Researcher: The target is a DUF4440 domain-containing protein from Sphingomonadaceae.

Target sequence: MAADPCIDDVKRLEGEWRDALFKKDEAALRRLIHPEFKLVGIRSSGSIAVDLEGWIEALQRMDVASLDVRVTDCVCLDNLLVATVDARWKVRYLGQLIDERVLLTDVWVCCEGDWQVVRRHSSPVPPGVHLGEES

Starting binder: SEKEKLLRELEKEIEYLAKRLSKHSPEFQNEYKELINSGKDVTPEELAKLLKKYAEQSNDSFIYFFVDLIRKFFSKLKSSQ

A model of the two together, with the target as the first chain:
Amino acid sequence: MAADPCIDDVKRLEGEWRDALFKKDEAALRRLIHPEFKLVGIRSSGSIAVDLEGWIEALQRMDVASLDVRVTDCVCLDNLLVATVDARWKVRYLGQLIDERVLLTDVWVCCEGDWQVVRRHSSPVPPGVHLGEES
Amino acid sequence: SEKEKLLRELEKEIEYLAKRLSKHSPEFQNEYKELINSGKDVTPEELAKLLKKYAEQSNDSFIYFFVDLIRKFFSKLKSSQ
């Protein structure tokens, strides 16, 4: 009868963040992203930890060609949303297209009715990996 | 040409990162000045190596993030042509 409020809320928030990133809308990003935010991940070159100010500066130095996000799962608690996101990033840096599929976990917290993302963990999905195959 | 345009953009990126790191690392600043003033043509790869060295020492996640992207840029250039 009613739509699932957890998945709908998560899809809206992730969509707003995706749109702000694509448009490079700094004001929207500062509303959506918690001051203690960090993007954390592992790449072949080592670990990455980027805070809000670093994320904004990095975005300004890149050209976003496309950003596709798909929420595949969520957990909703009173003041906490956890989203699993399957995403594909295409950005240009120094004329080179960086095309990366990533599996994300996003943690959103609510303070006084305002949702802000406080953590993103990013894991690259190698080419040829089938996430649904668990033999 | 397109290649020369990209190399100029790379040089500007490296200069930006070098200026940013110099504000917090006198050791980097000194070595960067020595390298630039050596009288030899210094490649962007050599500058990127220097940035990586001192970004690791200073625990500067912002510089490290961009050096990692620049290093991947050079790696793809070598494997493509």

Modeller: All structures and outcomes here are computed, with each swap's effect inferred from a predicted complex rather than measured.

Researcher: If the binder carries E13R and K72S, does predicted binding suffer?

Modeller: Yes, and no reliable pose emerges. In the starting design, our reference, helix 1's Glu13 forms a salt bridge with target Arg61 and hydrogen-bonds to target Tyr93, while helix 4's Lys72 only grazes target Gln96. Arginine at 13 may repel Arg61, though either swap could contribute.

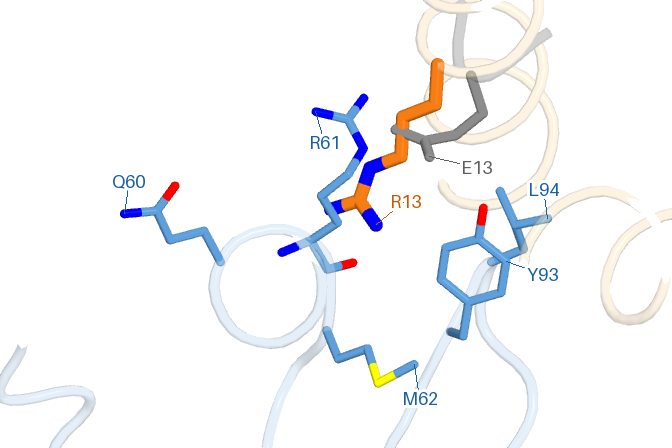
E13R, overlaid on the earlier pose near target Arg61 and Tyr93, with the old side chain gray, the new one orange and target residues blue. The close-ups each come from a single predicted structure, whose polar contacts are dashed; the text follows the consensus of the predictions, so the two can differ.

Researcher: Do L6Y and Y16H improve predicted binding?

Modeller: No, they make it worse. In the reference's helix 1, Leu6 rests on target Leu94, and Tyr16 hydrogen-bonds to target Glu57 and lies against Arg61. The mutant has no dependable pose, so the cause is unclear.

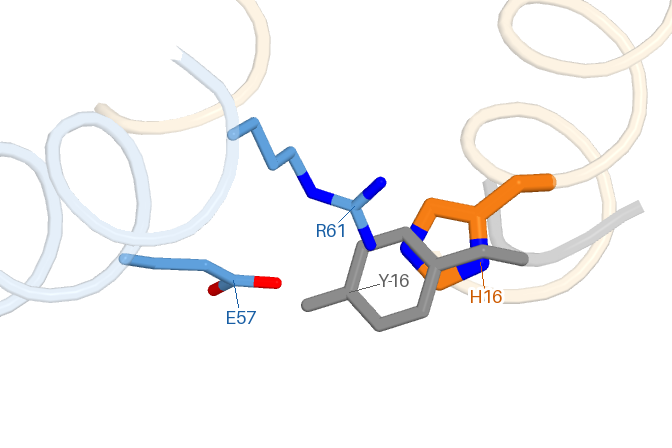
Y16H beside target Glu57 and Arg61.

Researcher: True or false: S61R with L69R changes predicted binding very little.

Modeller: False; it deteriorates, and the binder's placement becomes uncertain. In helix 4, Ser61 originally hydrogen-bonds to the backbone of target Ala49, and Leu69 sits against target Tyr93 and Ile98. Long, charged arginines plausibly fit poorly at a close backbone contact or on a greasy patch.

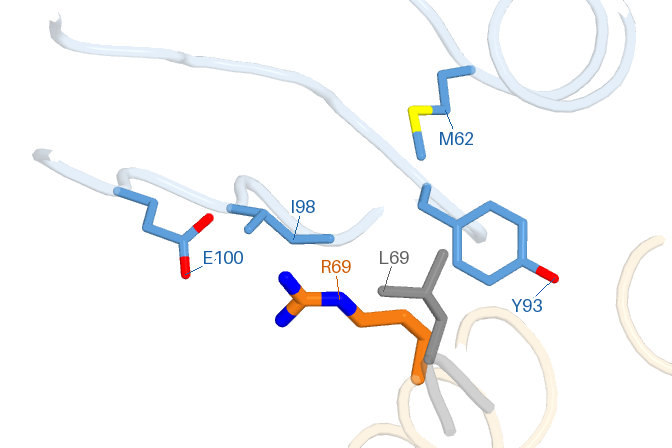
L69R with target Met62, Tyr93, Ile98 and Glu100.

Researcher: Do I36V and K52F leave modelled binding better or worse?

Modeller: Better, so this mutant becomes the reference. Neither position, in helices 2 and 3 respectively, touches the target consistently before or after. The backbone of binder Leu69 gains a hydrogen bond to target Gln96, while binder Phe62 leaves target Gly54 and binder Phe73 leaves Gln96. These contacts don't readily explain the gain.

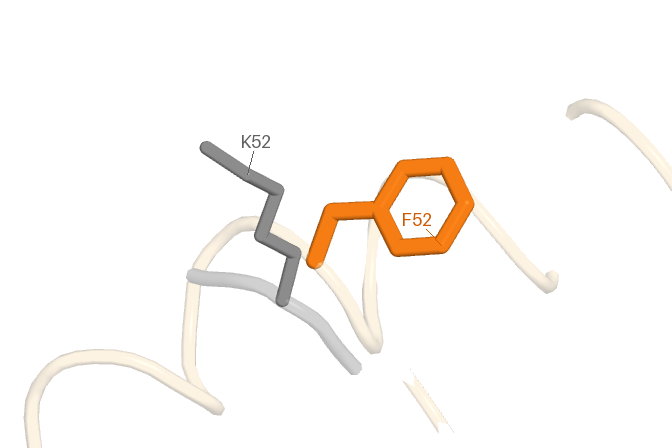
K52F, with the old binder overlaid on the new pose and no target residue near enough to draw.

Researcher: Do Y16W and F66A weaken or strengthen the predicted association?

Modeller: They weaken it. Binder Trp16 lies against target Glu57, Ala58 and Arg61 but lacks tyrosine's hydrogen bond. In helix 4, Phe66 covers target Ala58, Met62 and Tyr93, whereas alanine reaches only Tyr93. The pose shifts, and neighbouring binder Phe62 and Phe65 lose packing. Alanine may leave a hollow, though its effect can't be separated from tryptophan's.

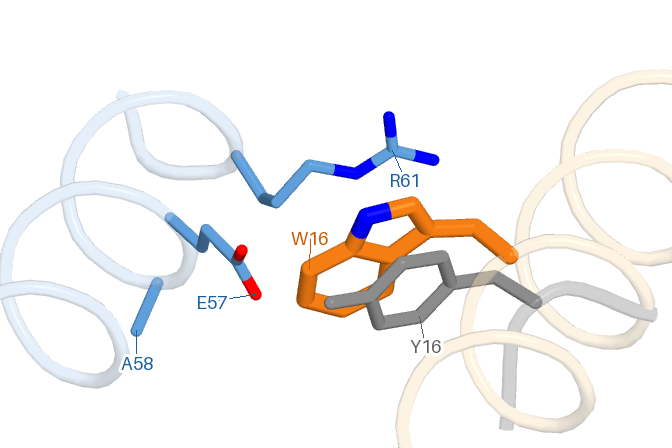
Y16W against target Glu57, Ala58 and Arg61.

Researcher: Does F66I with K76S retain, exceed or fall short of the reference's predicted binding?

Modeller: It retains it, and the reference stays. Binder Ile66 keeps target Ala58 but trades Met62 and Tyr93 for Arg61. Further along helix 4, Lys76 only brushes target Gln96, while serine hydrogen-bonds to it and to the Leu97 backbone. The pose moves, costing binder Tyr16 its bond to target Glu57, so gains and losses may cancel.

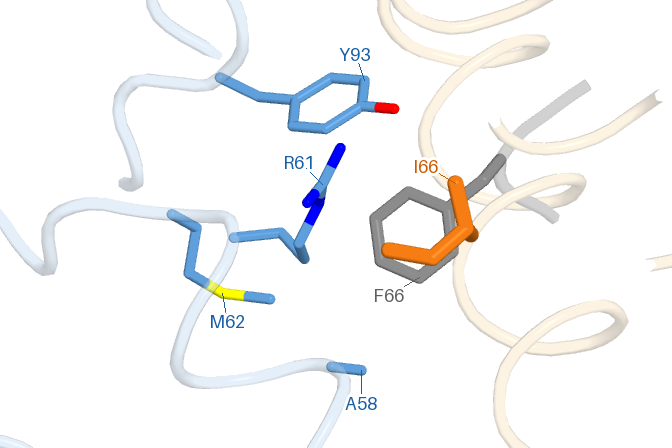
F66I among target Ala58, Arg61, Met62 and Tyr93.

Researcher: With F66L and F73I, would predicted binding suffer?

Modeller: No, it actually improves, and both swaps carry forward. Binder Leu66 also trades target Met62 for Arg61, but keeps both Ala58 and Tyr93. In helix 4, Phe73 touches only target Leu94, while isoleucine adds Tyr93 and Gln96. The pose shifts, again breaking binder Tyr16's hydrogen bond. The two aliphatic side chains may fit around Tyr93 better than rigid rings do.

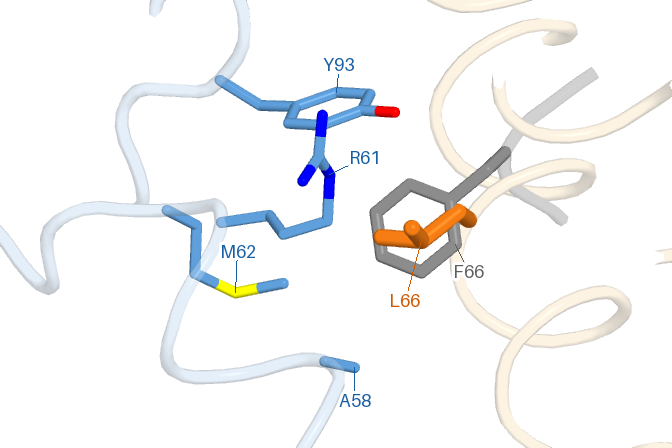
F66L among target Ala58, Arg61, Met62 and Tyr93.

Researcher: Are E9F and L69I predicted to improve binding?

Modeller: No, they make it far worse, leaving no trustworthy pose. The reference's Glu9, in helix 1, hardly reaches target Leu94, while its Leu69 nestles against target Met62, Tyr93 and Ile98. Isoleucine branches closer to the backbone and may fit badly there, or phenylalanine may be too bulky at 9.

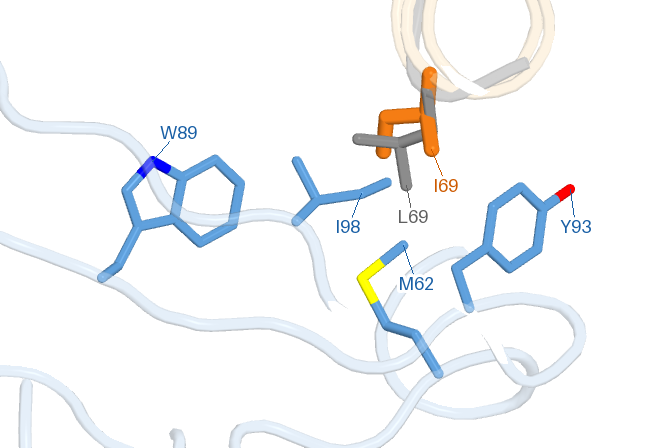
L69I with target Met62, Trp89, Tyr93 and Ile98.

Researcher: True or false: E9I with R71L makes little difference to modelled binding.

Modeller: False; it improves, giving a new reference. Binder Ile9 packs against target Leu94, a more natural partner for it than for glutamate. In helix 4, Arg71 has no lasting contact and leucine merely skims target Ser45. Binder Phe52, Tyr64 and Asp68 also gain packing along the target strand from Gly46 to Ala49, while binder Leu10 and Ile73 leave Leu94. Neither swap can take sole credit.

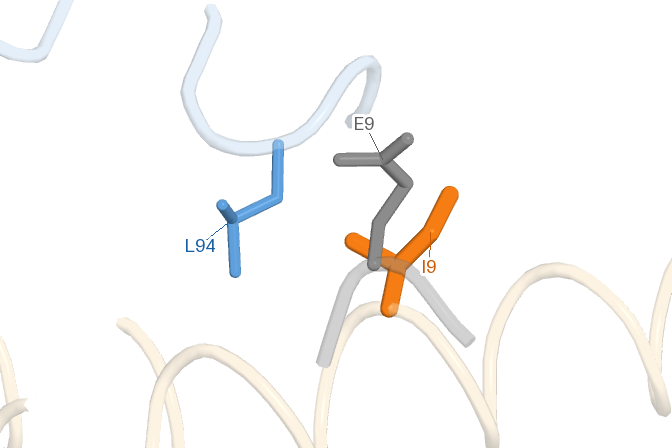
E9I next to target Leu94.

Researcher: Is predicted binding better or worse with E13K and Y64R?

Modeller: Far worse. Binder Lys13 keeps target Leu94 but loses glutamate's salt bridge to Arg61 and its hold on Tyr93. In helix 4, Arg64 preserves tyrosine's contacts with target Ile48 and the Ser47 backbone, but loses Ala49. Both mutants with a positive charge at 13 fare badly, suggesting that the acid matters, although each carries another swap.

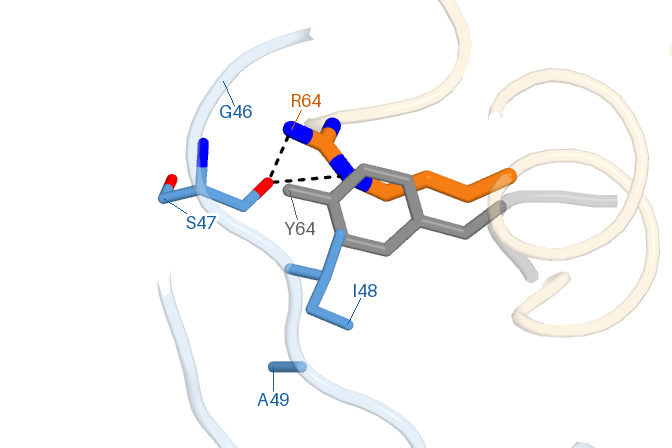
Y64R beside target Ser47, Ile48 and Ala49.

Researcher: Do L6A, L47A and Y64A strengthen or weaken the computed association?

Modeller: They strengthen it, and all three join the reference. Binder Ala6 largely gives up leucine's contact with target Gln96, and binder position 47, in helix 3, stays off the interface. Binder Ala64 keeps only target Ile48, losing Ala49 and the hydrogen bond to Ser47. Meanwhile binder Phe52 settles onto Ser47 and Ile48, and binder Ile73 regains target Tyr93. Removing tyrosine may make room for Phe52, but that swap isn't isolated.

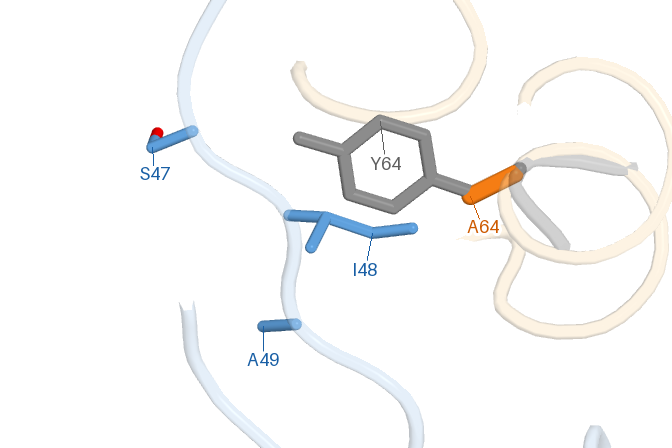
Y64A beside target Ser47, Ile48 and Ala49.

Researcher: Does F65V with K72I match, exceed or fall short of the reference in predicted binding?

Modeller: It matches it, so neither is kept. Helix 4's Phe65 touches target Val50, Trp55, Ala58, Met62 and Trp89; valine reaches only Val50 and Ala58. Binder Ile72 packs against target Ile98, giving up lysine's salt bridge to Glu100 but also its closeness to the like-charged Arg43. That relief might offset the losses.

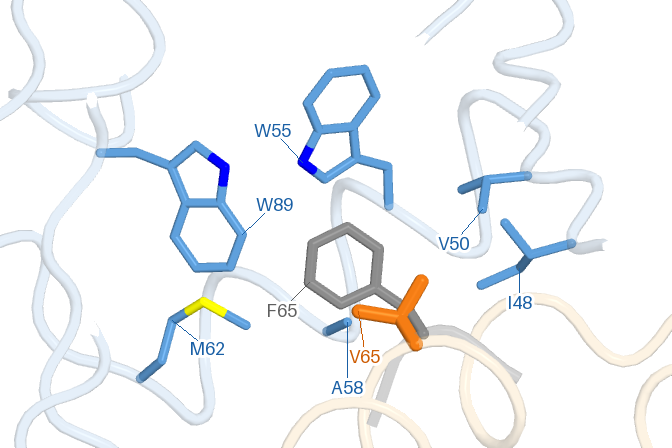
F65V amid target Val50, Trp55, Ala58, Met62 and Trp89.

Researcher: If F65V comes with S75A, does modelled binding suffer?

Modeller: No, it holds steady, and the reference is unchanged. Binder Val65 sheds the same contacts, and position 75 in helix 4 has no stable target partner either way. With Lys72 still present, charge relief cannot explain this result. The large ring appears dispensable despite its extensive packing.

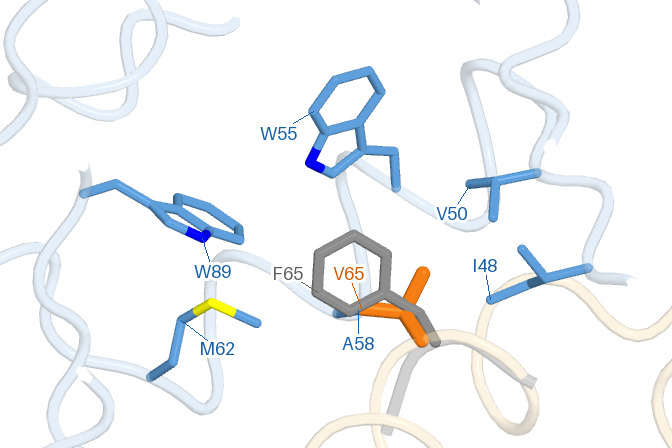
F65V with target Ile48, Val50, Trp55, Ala58, Met62 and Trp89.

Researcher: Do N37A and E56Q improve computed binding?

Modeller: No, they are roughly neutral and aren't adopted. Binder position 37, in helix 2, remains off the interface. Helix 3's Glu56 only grazes target Ser47, whereas glutamine rests on Ile48 and hydrogen-bonds to the Ala49 backbone. Such a bond may gain little, since it replaces one to water.

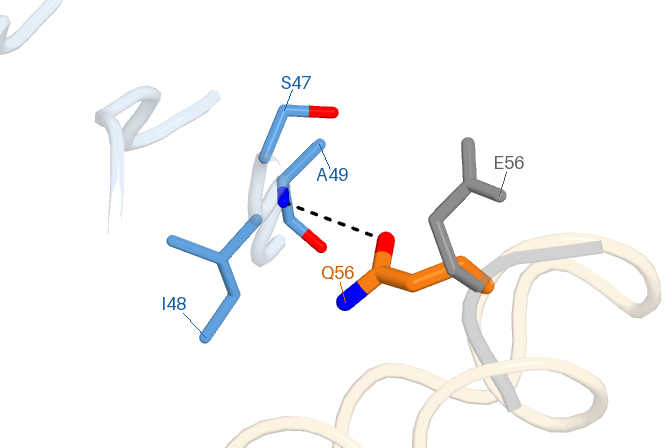
E56Q near target Ser47, Ile48 and Ala49.

Researcher: True or false: L69M with K76Q hardly changes predicted binding.

Modeller: True, so the reference stands. Binder Met69 keeps leucine's contacts with target Met62, Trp89, Tyr93 and Ile98, and adds Val91. Binder Gln76 hydrogen-bonds to the backbone of target Leu97 just as lysine does. Each seems to do its predecessor's job.

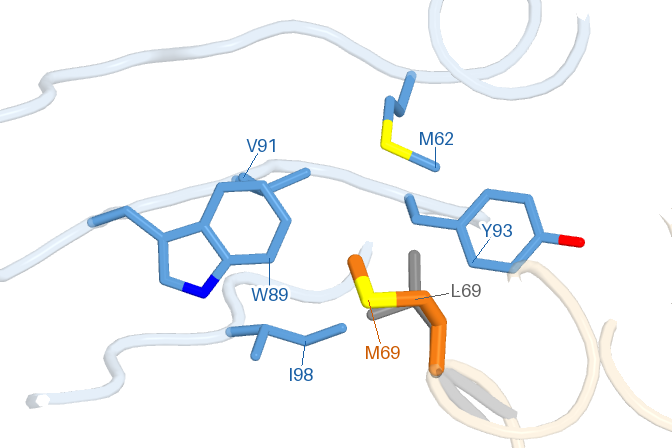
L69M among target Met62, Trp89, Val91, Tyr93 and Ile98.

Researcher: Do L21A and L69M leave predicted binding better or worse?

Modeller: Neither; it looks about equal, and they aren't carried forward. Binder position 21, in helix 1, has no regular target contact with either residue. Binder Met69 again adds target Val91. Like leucine, methionine is hydrophobic and unbranched near the backbone, which may distinguish it from arginine and isoleucine here.

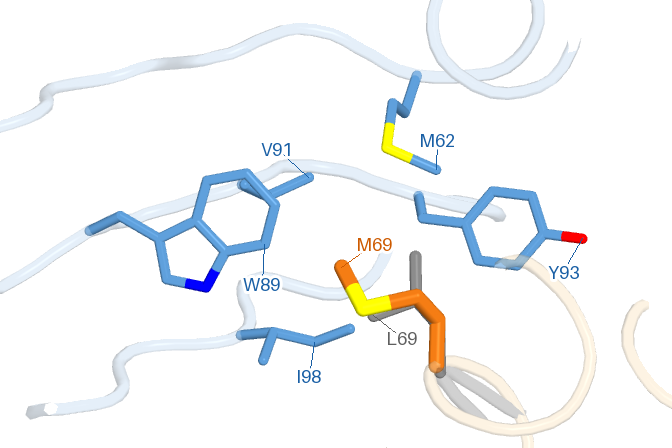
L69M beside target Trp89, Val91, Tyr93 and Ile98.

Researcher: Do S61V and F62I weaken or strengthen the modelled association?

Modeller: They weaken it. Binder Ser61 now rests on target Val50 and hydrogen-bonds to Asp51's side chain and backbone; valine, lacking a hydroxyl, just touches Ala49. Binder Phe62 spans target Glu57, Ala58 and Arg61, while isoleucine moves to Val50 and Gly54. Binder Arg20 also comes close to the like-charged target Arg61. Any of these could hurt.

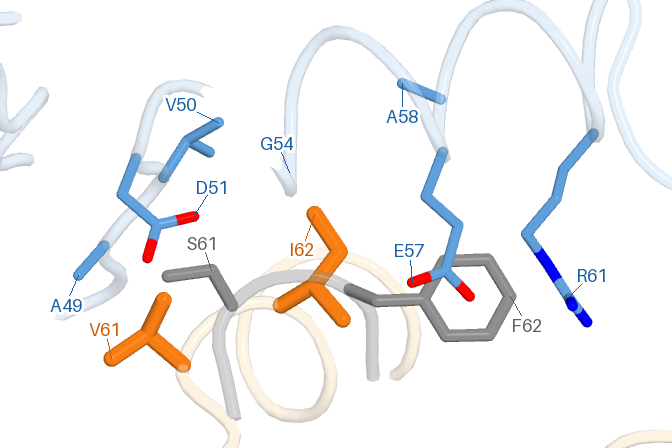
S61V and F62I near target Ala49, Val50, Asp51, Gly54, Glu57, Ala58 and Arg61.

Researcher: Does Y16E with L69M retain, exceed or fall short of the reference's predicted binding?

Modeller: It retains it, without replacing the reference. Binder Glu16 loses tyrosine's packing against target Arg61 and forms no lasting salt bridge, while binder Met69 again reaches target Val91. Since the other L69M mutants are neutral too, Tyr16 probably contributes little in this pose.

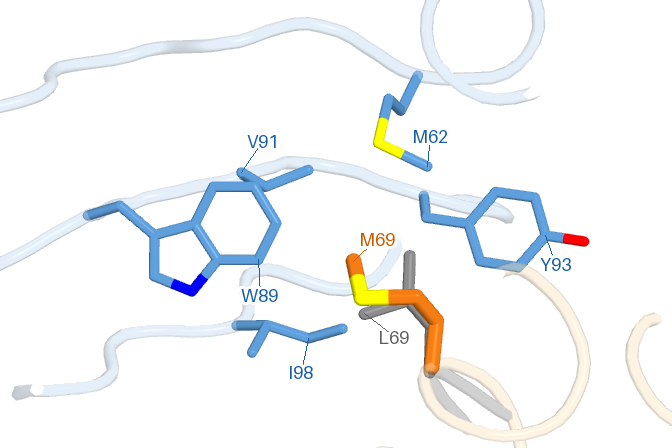
L69M with target Met62, Trp89, Val91, Tyr93 and Ile98.

Researcher: Which design comes out best overall?

Modeller: The one carrying L6A, E9I, I36V, L47A, K52F, Y64A, F66L, R71L and F73I. It is predicted to bind far better than the start, with a confidently modelled interface.

Its sequence: SEKEKALRILEKEIEYLAKRLSKHSPEFQNEYKELVNSGKDVTPEEAAKLLFKYAEQSNDSFIAFLVDLILKIFSKLKSSQ

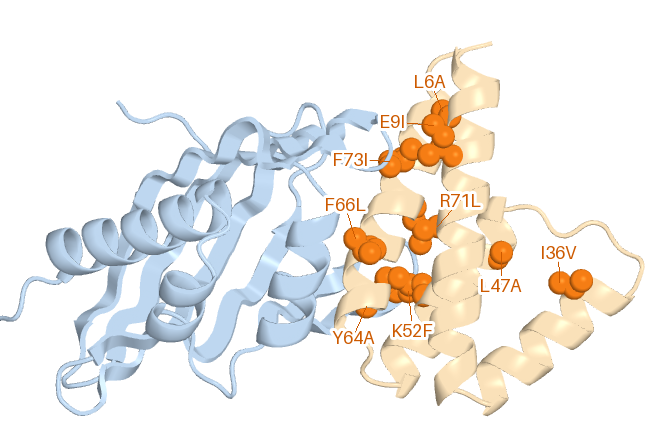
The final complex, with the target pale blue, the binder pale orange and side chains that differ from the start as orange spheres.

Researcher: What does this target want from a binder?

Modeller: Swaps come in groups, so single-position preferences are inferences. The predictions favor a hydrophobic face on helix 4, with Leu66, Leu69, Ile70 and Ile73 gathered around target Tyr93 and Phe62 against the target helix bearing Ala58. Position 69 accepts methionine, and 65 accepts phenylalanine or valine.

On helix 1, they favor Glu13 pairing with target Arg61 and Tyr93, and Ile9 against target Leu94. Along the target's Ser45 to Asp51 stretch, they favor binder Phe52, a small residue at 64 and the hydroxyl of Ser61. Binder Arg20, Asp68 and Lys72 add salt bridges to target Glu57, Arg43 and Glu100 respectively, though Lys72 appears replaceable.

The predictions count most consistently against a positive charge at binder position 13, losing serine at 61, and arginine or isoleucine at 69. Phenylalanine at 9, arginine at 64, alanine at 66 and isoleucine at 62 also appear only in mutants predicted to bind worse.